# Mutations at a Nanobody–Tail Fiber Protein Interface

The target is a tail fiber protein, possibly one domain of it: MGRSISSPTESRATVAVNSAHQAASGEILLLDTSAGSEFTVTLPLNPRPGDRLNFIDAAGTAGTTKVIVARNGQKIANIEDDLDIDIKNTSLELYYTGTSYGWSILSN

The starting binder is a nanobody, numbered sequentially along the chain shown: QVQLVESGGGLVQPGRSLRLSCAASGYKRMFLLAAWYRQAPGKQRELVASISLIGSTEYADSVKGRFTISRDNGKNTVYLQMNSLKPEDTAVYYCNVRGGKYWGQGTQVTVSS

A model of the two together, with the target as the first chain:
Amino acid sequence: MGRSISSPTESRATVAVNSAHQAASGEILLLDTSAGSEFTVTLPLNPRPGDRLNFIDAAGTAGTTKVIVARNGQKIANIEDDLDIDIKNTSLELYYTGTSYGWSILSN
Amino acid sequence: QVQLVESGGGLVQPGRSLRLSCAASGYKRMFLLAAWYRQAPGKQRELVASISLIGSTEYADSVKGRFTISRDNGKNTVYLQMNSLKPEDTAVYYCNVRGGKYWGQGTQVTVSS
Repeated sequence: MGRSISSPTESRATVAVNSAHQAASGEILLLDTSAGSEFTVTLPLNPRPGDRLNFIDAAGTAGTTKVIVARNGQKIANIEDDLDIDIKNTSLELYYTGTSYGWSILSN
Repeated sequence: QVQLVESGGGLVQPGRSLRLSCAASGYKRMFLLAAWYRQAPGKQRELVASISLIGSTEYADSVKGRFTISRDNGKNTVYLQMNSLKPEDTAVYYCNVRGGKYWGQGTQVTVSS
């Protein structure tokens, strides 16, 4: 069976990702590590407060083969470390709050 | 590639408290989920508590209200505060990250009068 491709909208793009990817603000990322290789999603370099990104382990393989979220100069959860998406079926949202605290993690 | 080091176990009397620590030293990325498991002699390893990166927690029924899991994401360290300890809590306690992929060596907790 083929995967659904993202539907373009005026507000947010849905993007299938199975290899290294430079995220753009607003994307909904459908992650697929089923080919067996880790890859990195790099966050936007110059985000603006209110920017959002969503990460969905669409293939259900992140627990076996993780995705690395590279912070690209900003904090994630007020910490200067990159983030592993390493749990099966993860669905999370990053919300940019500004340079003081960086990307906040919002749960569903 | 993740090295987990548990500490804080020991021998205590019933009703007393212990605080366990688990450090993921040298690892410079944040885990979405961390957990404590325990294994008593002759029994299967069981989940005690888990905590997500954003602080959502889950506890085994047998420890609810007595144990508290917490984490310091800046230090990549996970804690288990164990209050009102009972002899049935006697076990080797293991730290775990990445949904069971990485385990520490364990720390012995013995609750005995």

Nothing here was measured in a laboratory; the structures and the verdict on each mutation alike are computed predictions.

## 1. K28G, R98G and G99A

The first variant changes one CDR1 residue, K28G, and two CDR3 residues, R98G and G99A. In the starting design, the binder's Lys28 lightly touches target Asp81 and Asp82. Arg98 hydrogen-bonds to the backbone of target Thr64 and lies against Lys66 and Asp86, although its charge matches that of Lys66. Gly99 only grazes target Ile87.

This variant is predicted to bind far worse, so the starting design remains the working design. The model settles on no reliable placement, leaving no new contacts to read. Losing two positive side chains near acidic target residues may contribute, but the three mutations cannot be separated.

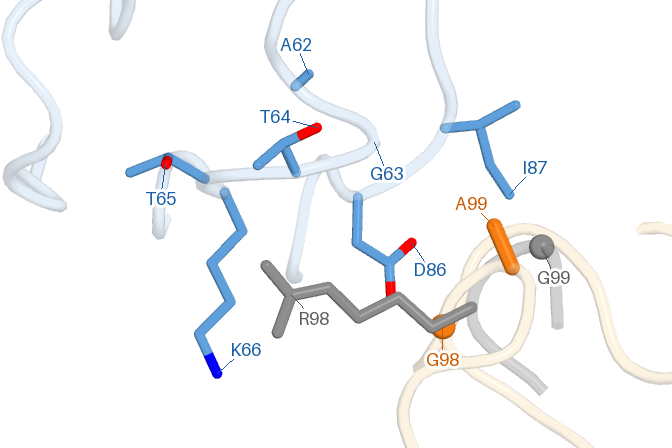
Close-up of R98G and G99A near target Thr64, Lys66 and Asp86, with old side chains gray, new ones orange and target residues blue. Only one of the repeated predictions is pictured each time, with dashes for its possible hydrogen bonds; the description keeps to bonds found in a majority of the models.

## 2. G100P

Gly100, in the binder's CDR3, has no steady contact with the target. G100P puts a rigid proline there, tested alone on the starting design.

The variant ranks lower, and the mutation is not kept. Pro100 finds no steady contact either. Elsewhere, the binder's Ile54 in CDR2 loses its contact with target Ser107, but nothing in the contacts shows how a CDR3 change would cause that.

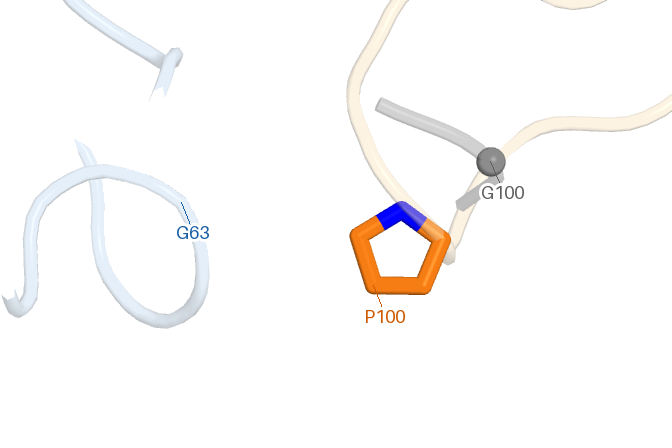
Close-up of G100P in the binder, with target Gly63 drawn.

## 3. R29K, L32S and L53M

This variant combines R29K and L32S in CDR1 with L53M in CDR2. Arg29 forms a salt bridge with target Asp84 and also lies against Ile68 and Asp82, with Lys66 close by. Leu32 sits among target Ile85, Ile87, Thr90 and Leu92, while its backbone hydrogen-bonds to Asp86. Leu53 rests on target Ile105.

Predicted affinity decreases sharply, and the working design is unchanged. With no dependable pose, the fate of these contacts is unknown. L32S is a plausible contributor, since it puts a small polar side chain where the target is largely greasy, but the variant does not isolate it.

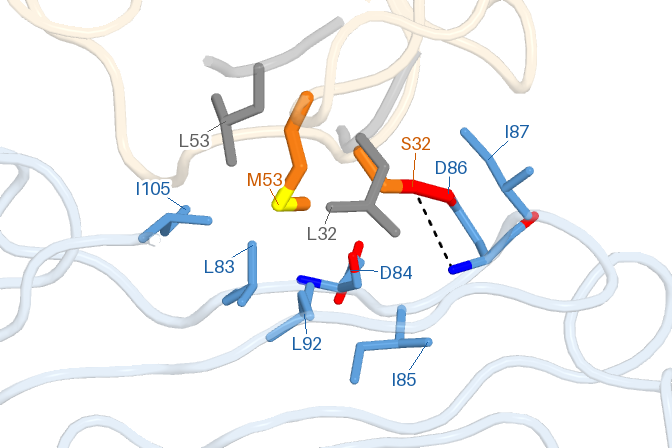
Close-up of L32S and L53M near target Ile85, Ile87, Leu92 and Ile105.

## 4. L53W, R98S and G99D

Here L53W enlarges the CDR2 side chain resting on target Ile105. In CDR3, R98S removes the arginine that reaches the Thr64 backbone, Lys66 and Asp86, and G99D adds an acid where glycine only brushes target Ile87.

The combination underperforms by a wide margin in silico and is set aside. Its placement is too uncertain to yield contacts. One possible factor is the negative charge of Asp99, which could be unwelcome near target Asp86; the blame cannot be divided among the three.

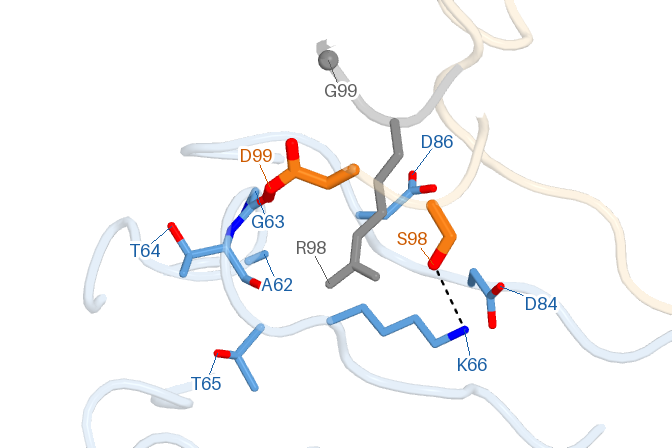
Close-up of R98S and G99D near target Thr64, Lys66 and Asp86.

## 5. R98G, G99A and G100P

Three consecutive CDR3 residues change together in the starting design. R98G gives up the arginine's contacts with target Thr64, Lys66 and Asp86. G99A adds a methyl group to a residue that barely reaches Ile87, and G100P stiffens a position without steady contacts.

This variant is predicted to bind far better, and all three mutations enter the working design. Ala99 now lies against target Gly63, Thr64, Lys66 and Asp86, and its backbone hydrogen-bonds to Lys66. Gly98 and Pro100 make only light contacts, and Leu32 loses Thr90. Smaller side chains may let this stretch sit closer to the target. The gain belongs to the set: G100P alone ranks lower, and the other two were not tried without a third change.

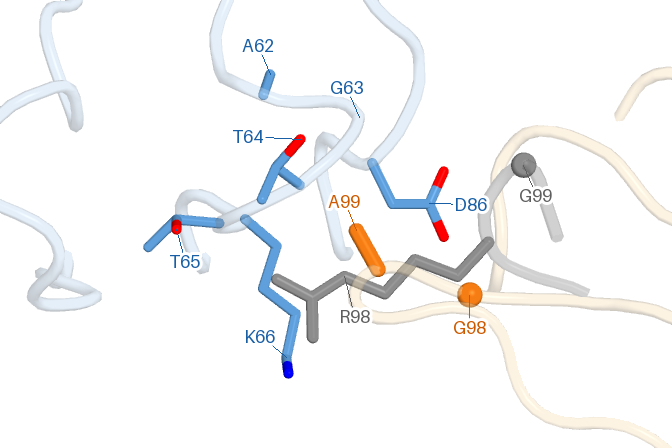
Close-up of R98G and G99A near target Gly63, Thr64, Lys66 and Asp86, with the old binder laid onto the new pose.

## 6. A99H

In the working design, the binder's Ala99 touches target Gly63, Thr64, Lys66 and Asp86, and its backbone hydrogen-bonds to Lys66. A99H replaces the methyl group with a much larger, polar ring.

The mutation is expected to hurt badly, so Ala99 stays. His99 keeps no steady contact with the target, and the backbone hydrogen bond disappears too. The likely reason is size: the ring may not fit where the small alanine did.

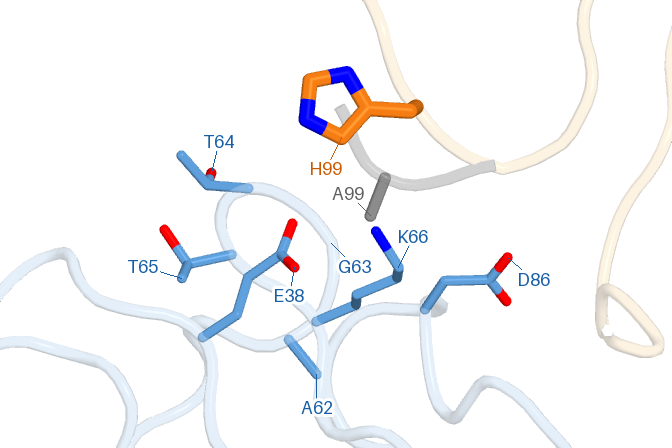
Close-up of A99H near target Gly63, Thr64, Lys66 and Asp86.

## 7. G98R

G98R restores the original arginine while leaving Ala99 and Pro100 in place. The glycine it replaces makes only slight contact with target Gly63 and Asp86.

The variant ranks far lower than the working design, which keeps Gly98. Arg98 does lie against target Asp86, and Leu32 regains Thr90. Yet neighboring Ala99 loses Thr64 and Lys66, including its backbone hydrogen bond to Lys66. The bulky arginine probably disturbs its neighbor's position, costing more than its own contact returns.

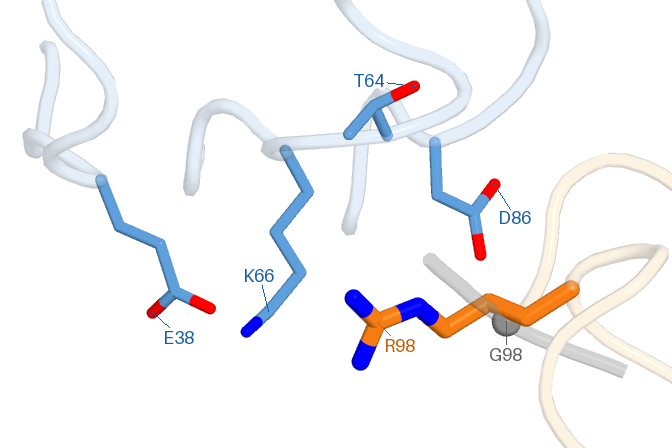
Close-up of G98R near target Thr64, Lys66 and Asp86.

## 8. K101Y

Lys101, further along CDR3, only skims target Asp86. K101Y exchanges its positive charge for an aromatic ring with a hydroxyl group.

Predicted affinity falls steeply, and the mutation is dropped. This happens despite new contacts: Tyr101 hydrogen-bonds to the backbone of target Thr64, Thr65 and Lys66, and lies against Thr64 and Lys66. Meanwhile, Ala99 loses Gly63, Thr64 and its backbone hydrogen bond to Lys66. The large ring seems to claim space that Ala99 was using.

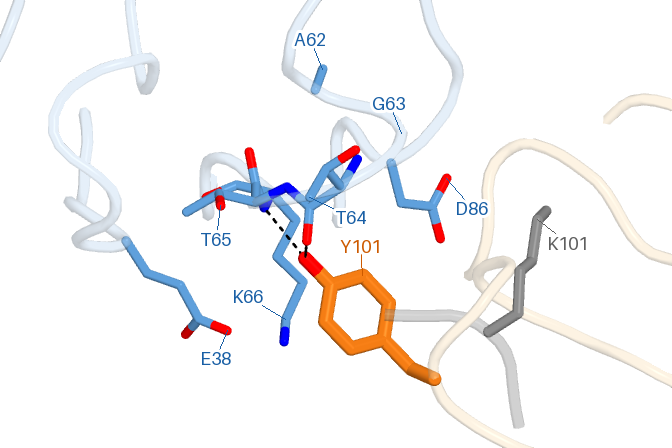
Close-up of K101Y near target Thr64, Thr65, Lys66 and Asp86.

## 9. R29V

The binder's Arg29 bridges to target Asp84 and lies against Ile68 and Asp82. R29V substitutes a shorter, uncharged side chain in the working design.

In silico, the variant underperforms severely, and Arg29 is retained. No trustworthy pose emerges, so replacement contacts cannot be described. Valine cannot form a salt bridge, and losing the positive charge beside target acids is the likely cause.

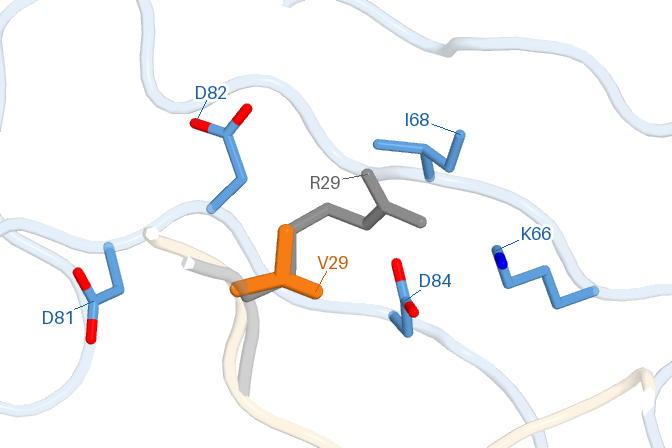
Close-up of R29V near target Ile68, Asp82 and Asp84.

## 10. L33G, G98R and A99S

L33G removes the CDR1 side chain that rests on target Ile87. G98R again replaces the lightly touching glycine with arginine, and A99S adds a hydroxyl group to the residue contacting Gly63, Thr64, Lys66 and Asp86.

This combination is predicted to bind far worse, leaving the working design as it was. Its pose is not reliable enough to interpret. G98R alone already carried a large predicted penalty, so it may account for much of the result; the effects of L33G and A99S remain unresolved.

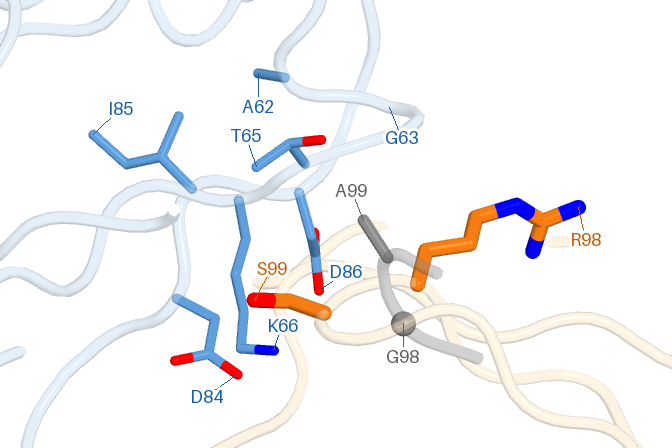
Close-up of A99S and G98R near target Gly63, Lys66 and Asp86, with the variant laid onto the earlier design's pose.

## 11. L33D, L53Q and P100A

L33D puts an acid where leucine meets target Ile87, and L53Q puts an amide where leucine meets Ile105. P100A replaces the proline that lightly touches target Thr64 and Lys66.

The variant ranks far lower, and none of its mutations is carried forward. The model offers no clear placement. Polar or charged groups facing the two isoleucines are a reasonable explanation, though the share owed to each mutation is unknown.

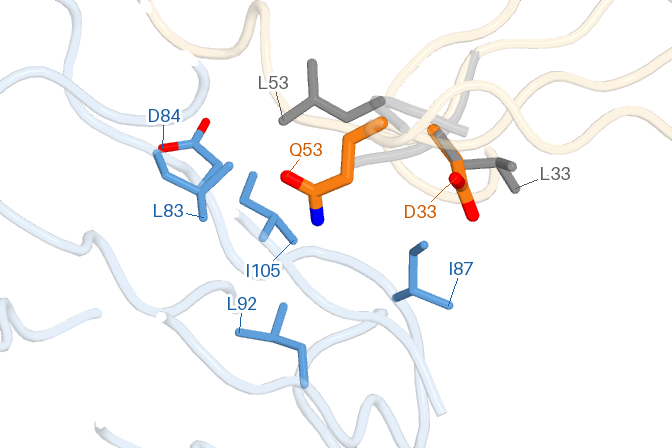
Close-up of L53Q and L33D near target Ile87 and Ile105, with the variant laid onto the earlier design's pose.

## 12. L33V

At the same CDR1 position, L33V trims leucine to valine, a slightly smaller side chain that is still nonpolar. The original Leu33 rests on target Ile87.

The mutation is expected to help, and it joins R98G, G99A and G100P in the working design. Val33 keeps the contact with Ile87, while neighboring Leu32 regains target Thr90. The smaller side chain may let this part of CDR1 settle better without giving up its greasy character.

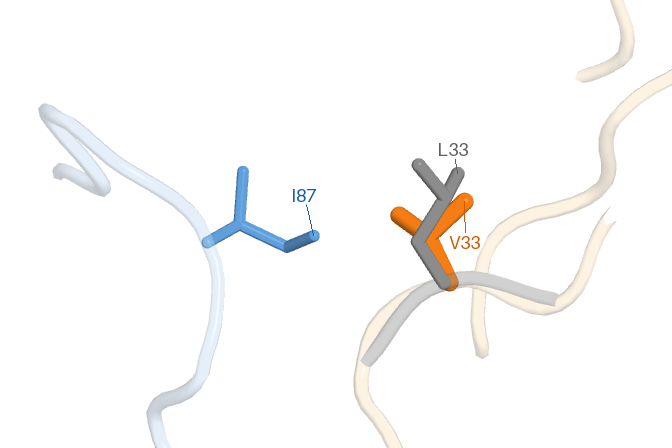
Close-up of L33V against target Ile87.

## 13. L53Q

Leu53, in the binder's CDR2, rests on target Ile105. L53Q is now tested alone, replacing a nonpolar side chain with a polar one.

Predicted affinity decreases greatly, so Leu53 stays. Gln53 still lies against Ile105, which shows that a listed contact need not be a favorable one. Burying a polar amide against a greasy isoleucine is the probable problem.

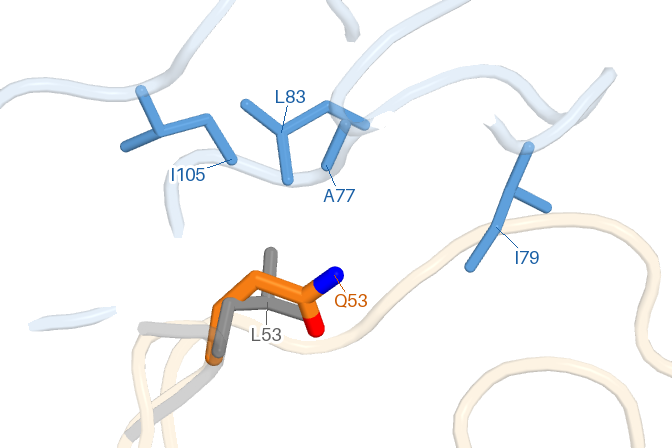
Close-up of L53Q near target Ile79, Leu83 and Ile105.

## 14. Y27F, L32F and A99E

Y27F removes the hydroxyl group from a CDR1 tyrosine that hydrogen-bonds to target Asp84. L32F puts a ring where leucine meets Leu83, Ile85, Ile87, Thr90 and Leu92. A99E lengthens and charges the small residue beside target Gly63, Thr64, Lys66 and Asp86.

Together they are predicted to bind far worse, and the working design stands. No pose is firm enough to show new contacts. Glu99 could suffer from its size and from its charge near Asp86, but the variant cannot single it out.

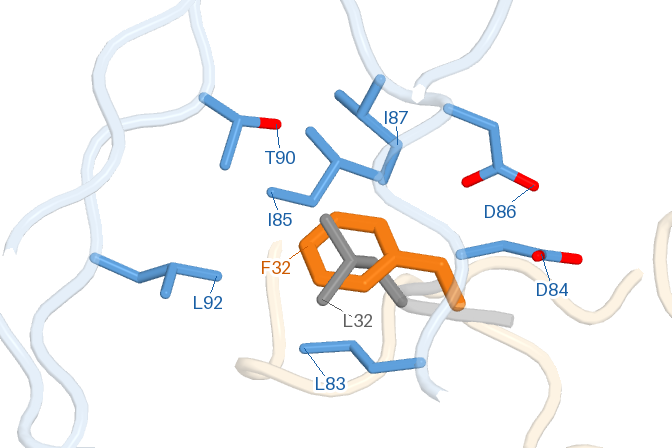
Close-up of L32F near target Leu83, Ile85, Ile87, Thr90 and Leu92.

## 15. Y27H

Y27H tests the tyrosine position by itself, replacing the residue that hydrogen-bonds to target Asp84 with histidine.

The variant ranks lower, though not drastically so, and Tyr27 is kept. His27 makes no steady contact with the target. Loss of the hydrogen bond to Asp84 is the simplest likely reason.

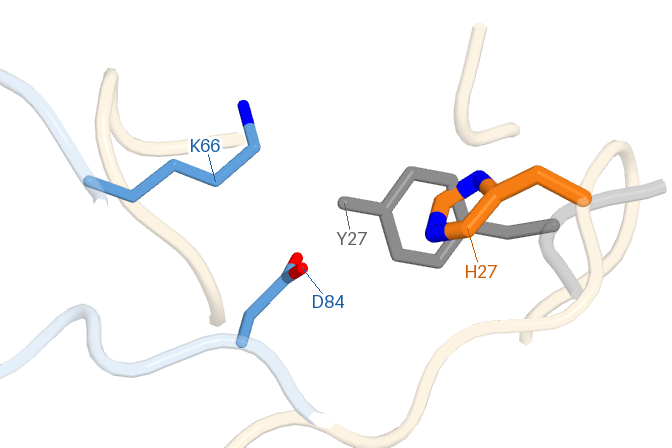
Close-up of Y27H near target Lys66 and Asp84.

## 16. L53M

L53M, now on its own, swaps one nonpolar side chain for a longer, more flexible one. The leucine it replaces contacts target Ile105.

The variant underperforms in silico, and Leu53 remains. Met53 keeps Ile105 and even adds target Leu83, so the contacts do not explain the drop.

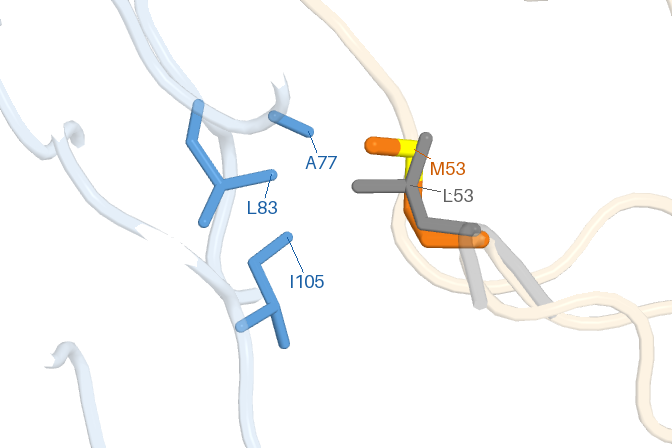
Close-up of L53M near target Leu83 and Ile105.

## 17. L32W, L53M and A99I

L32W places a large aromatic side chain in the pocket of contacts around target Leu83, Ile85, Ile87, Thr90 and Leu92. L53M returns at the residue facing Ile105, and A99I enlarges the alanine beside Gly63, Thr64, Lys66 and Asp86.

Predicted affinity drops sharply, and nothing is carried forward. The placement is unreliable, so the new contacts stay unknown. L53M alone ranks lower, but by less; the added bulk at positions 32 and 99 may explain the rest.

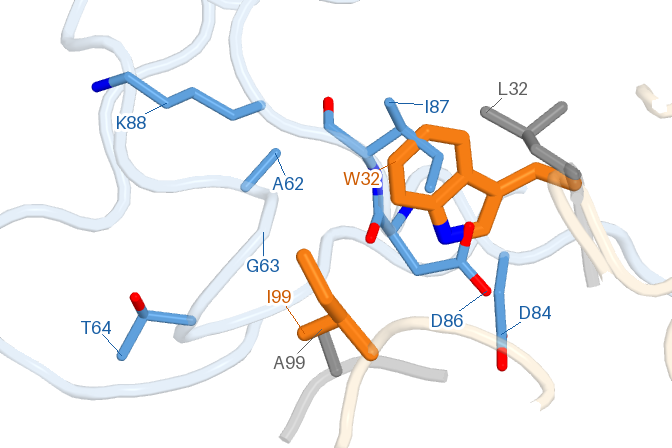
Close-up of L32W and A99I near target Gly63, Thr64, Asp86 and Ile87, with the variant laid onto the earlier design's pose.

## The best design and what this target wants

The overall best design carries R98G, G99A, G100P and L33V, and is predicted to bind far better than the starting nanobody: QVQLVESGGGLVQPGRSLRLSCAASGYKRMFLVAAWYRQAPGKQRELVASISLIGSTEYADSVKGRFTISRDNGKNTVYLQMNSLKPEDTAVYYCNVGAPKYWGQGTQVTVSS

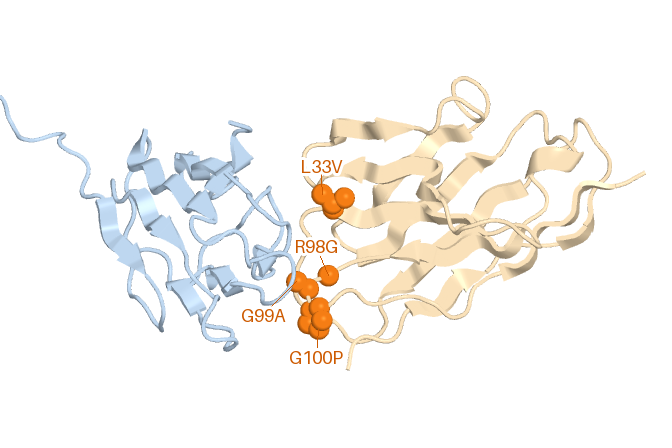
The whole final complex, with the target pale blue, the binder pale orange and the side chains that differ from the start as orange spheres.

The predictions favor a binder whose CDR1 joins polar and greasy contacts. Position 29 wants a positive charge facing target Asp82 and Asp84: valine ranks far lower, while lysine was tried only in company. Tyrosine suits position 27, with its hydrogen bond to Asp84. Leucine at position 32 fills a mostly nonpolar surface; serine, phenylalanine and tryptophan all appeared in failing combinations, so their separate effects are uncertain. Position 33 favors compact, nonpolar valine against Ile87.

In CDR2, leucine at position 53 is preferred against Ile105. Glutamine is predicted to be much worse and methionine moderately worse, so greasiness matters but is not sufficient.

In CDR3, the predictions favor a slim Gly98-Ala99-Pro100 stretch, with Ala99 close to Gly63, Thr64, Lys66 and Asp86. Avoid arginine at 98, histidine at 99 and tyrosine at 101, each of which ranks far lower alone and coincides with lost contacts at position 99. Serine, glutamate and isoleucine at 99 remain unproven, having been tried only alongside other changes. The wider lesson is to judge a new contact by what its neighbors lose.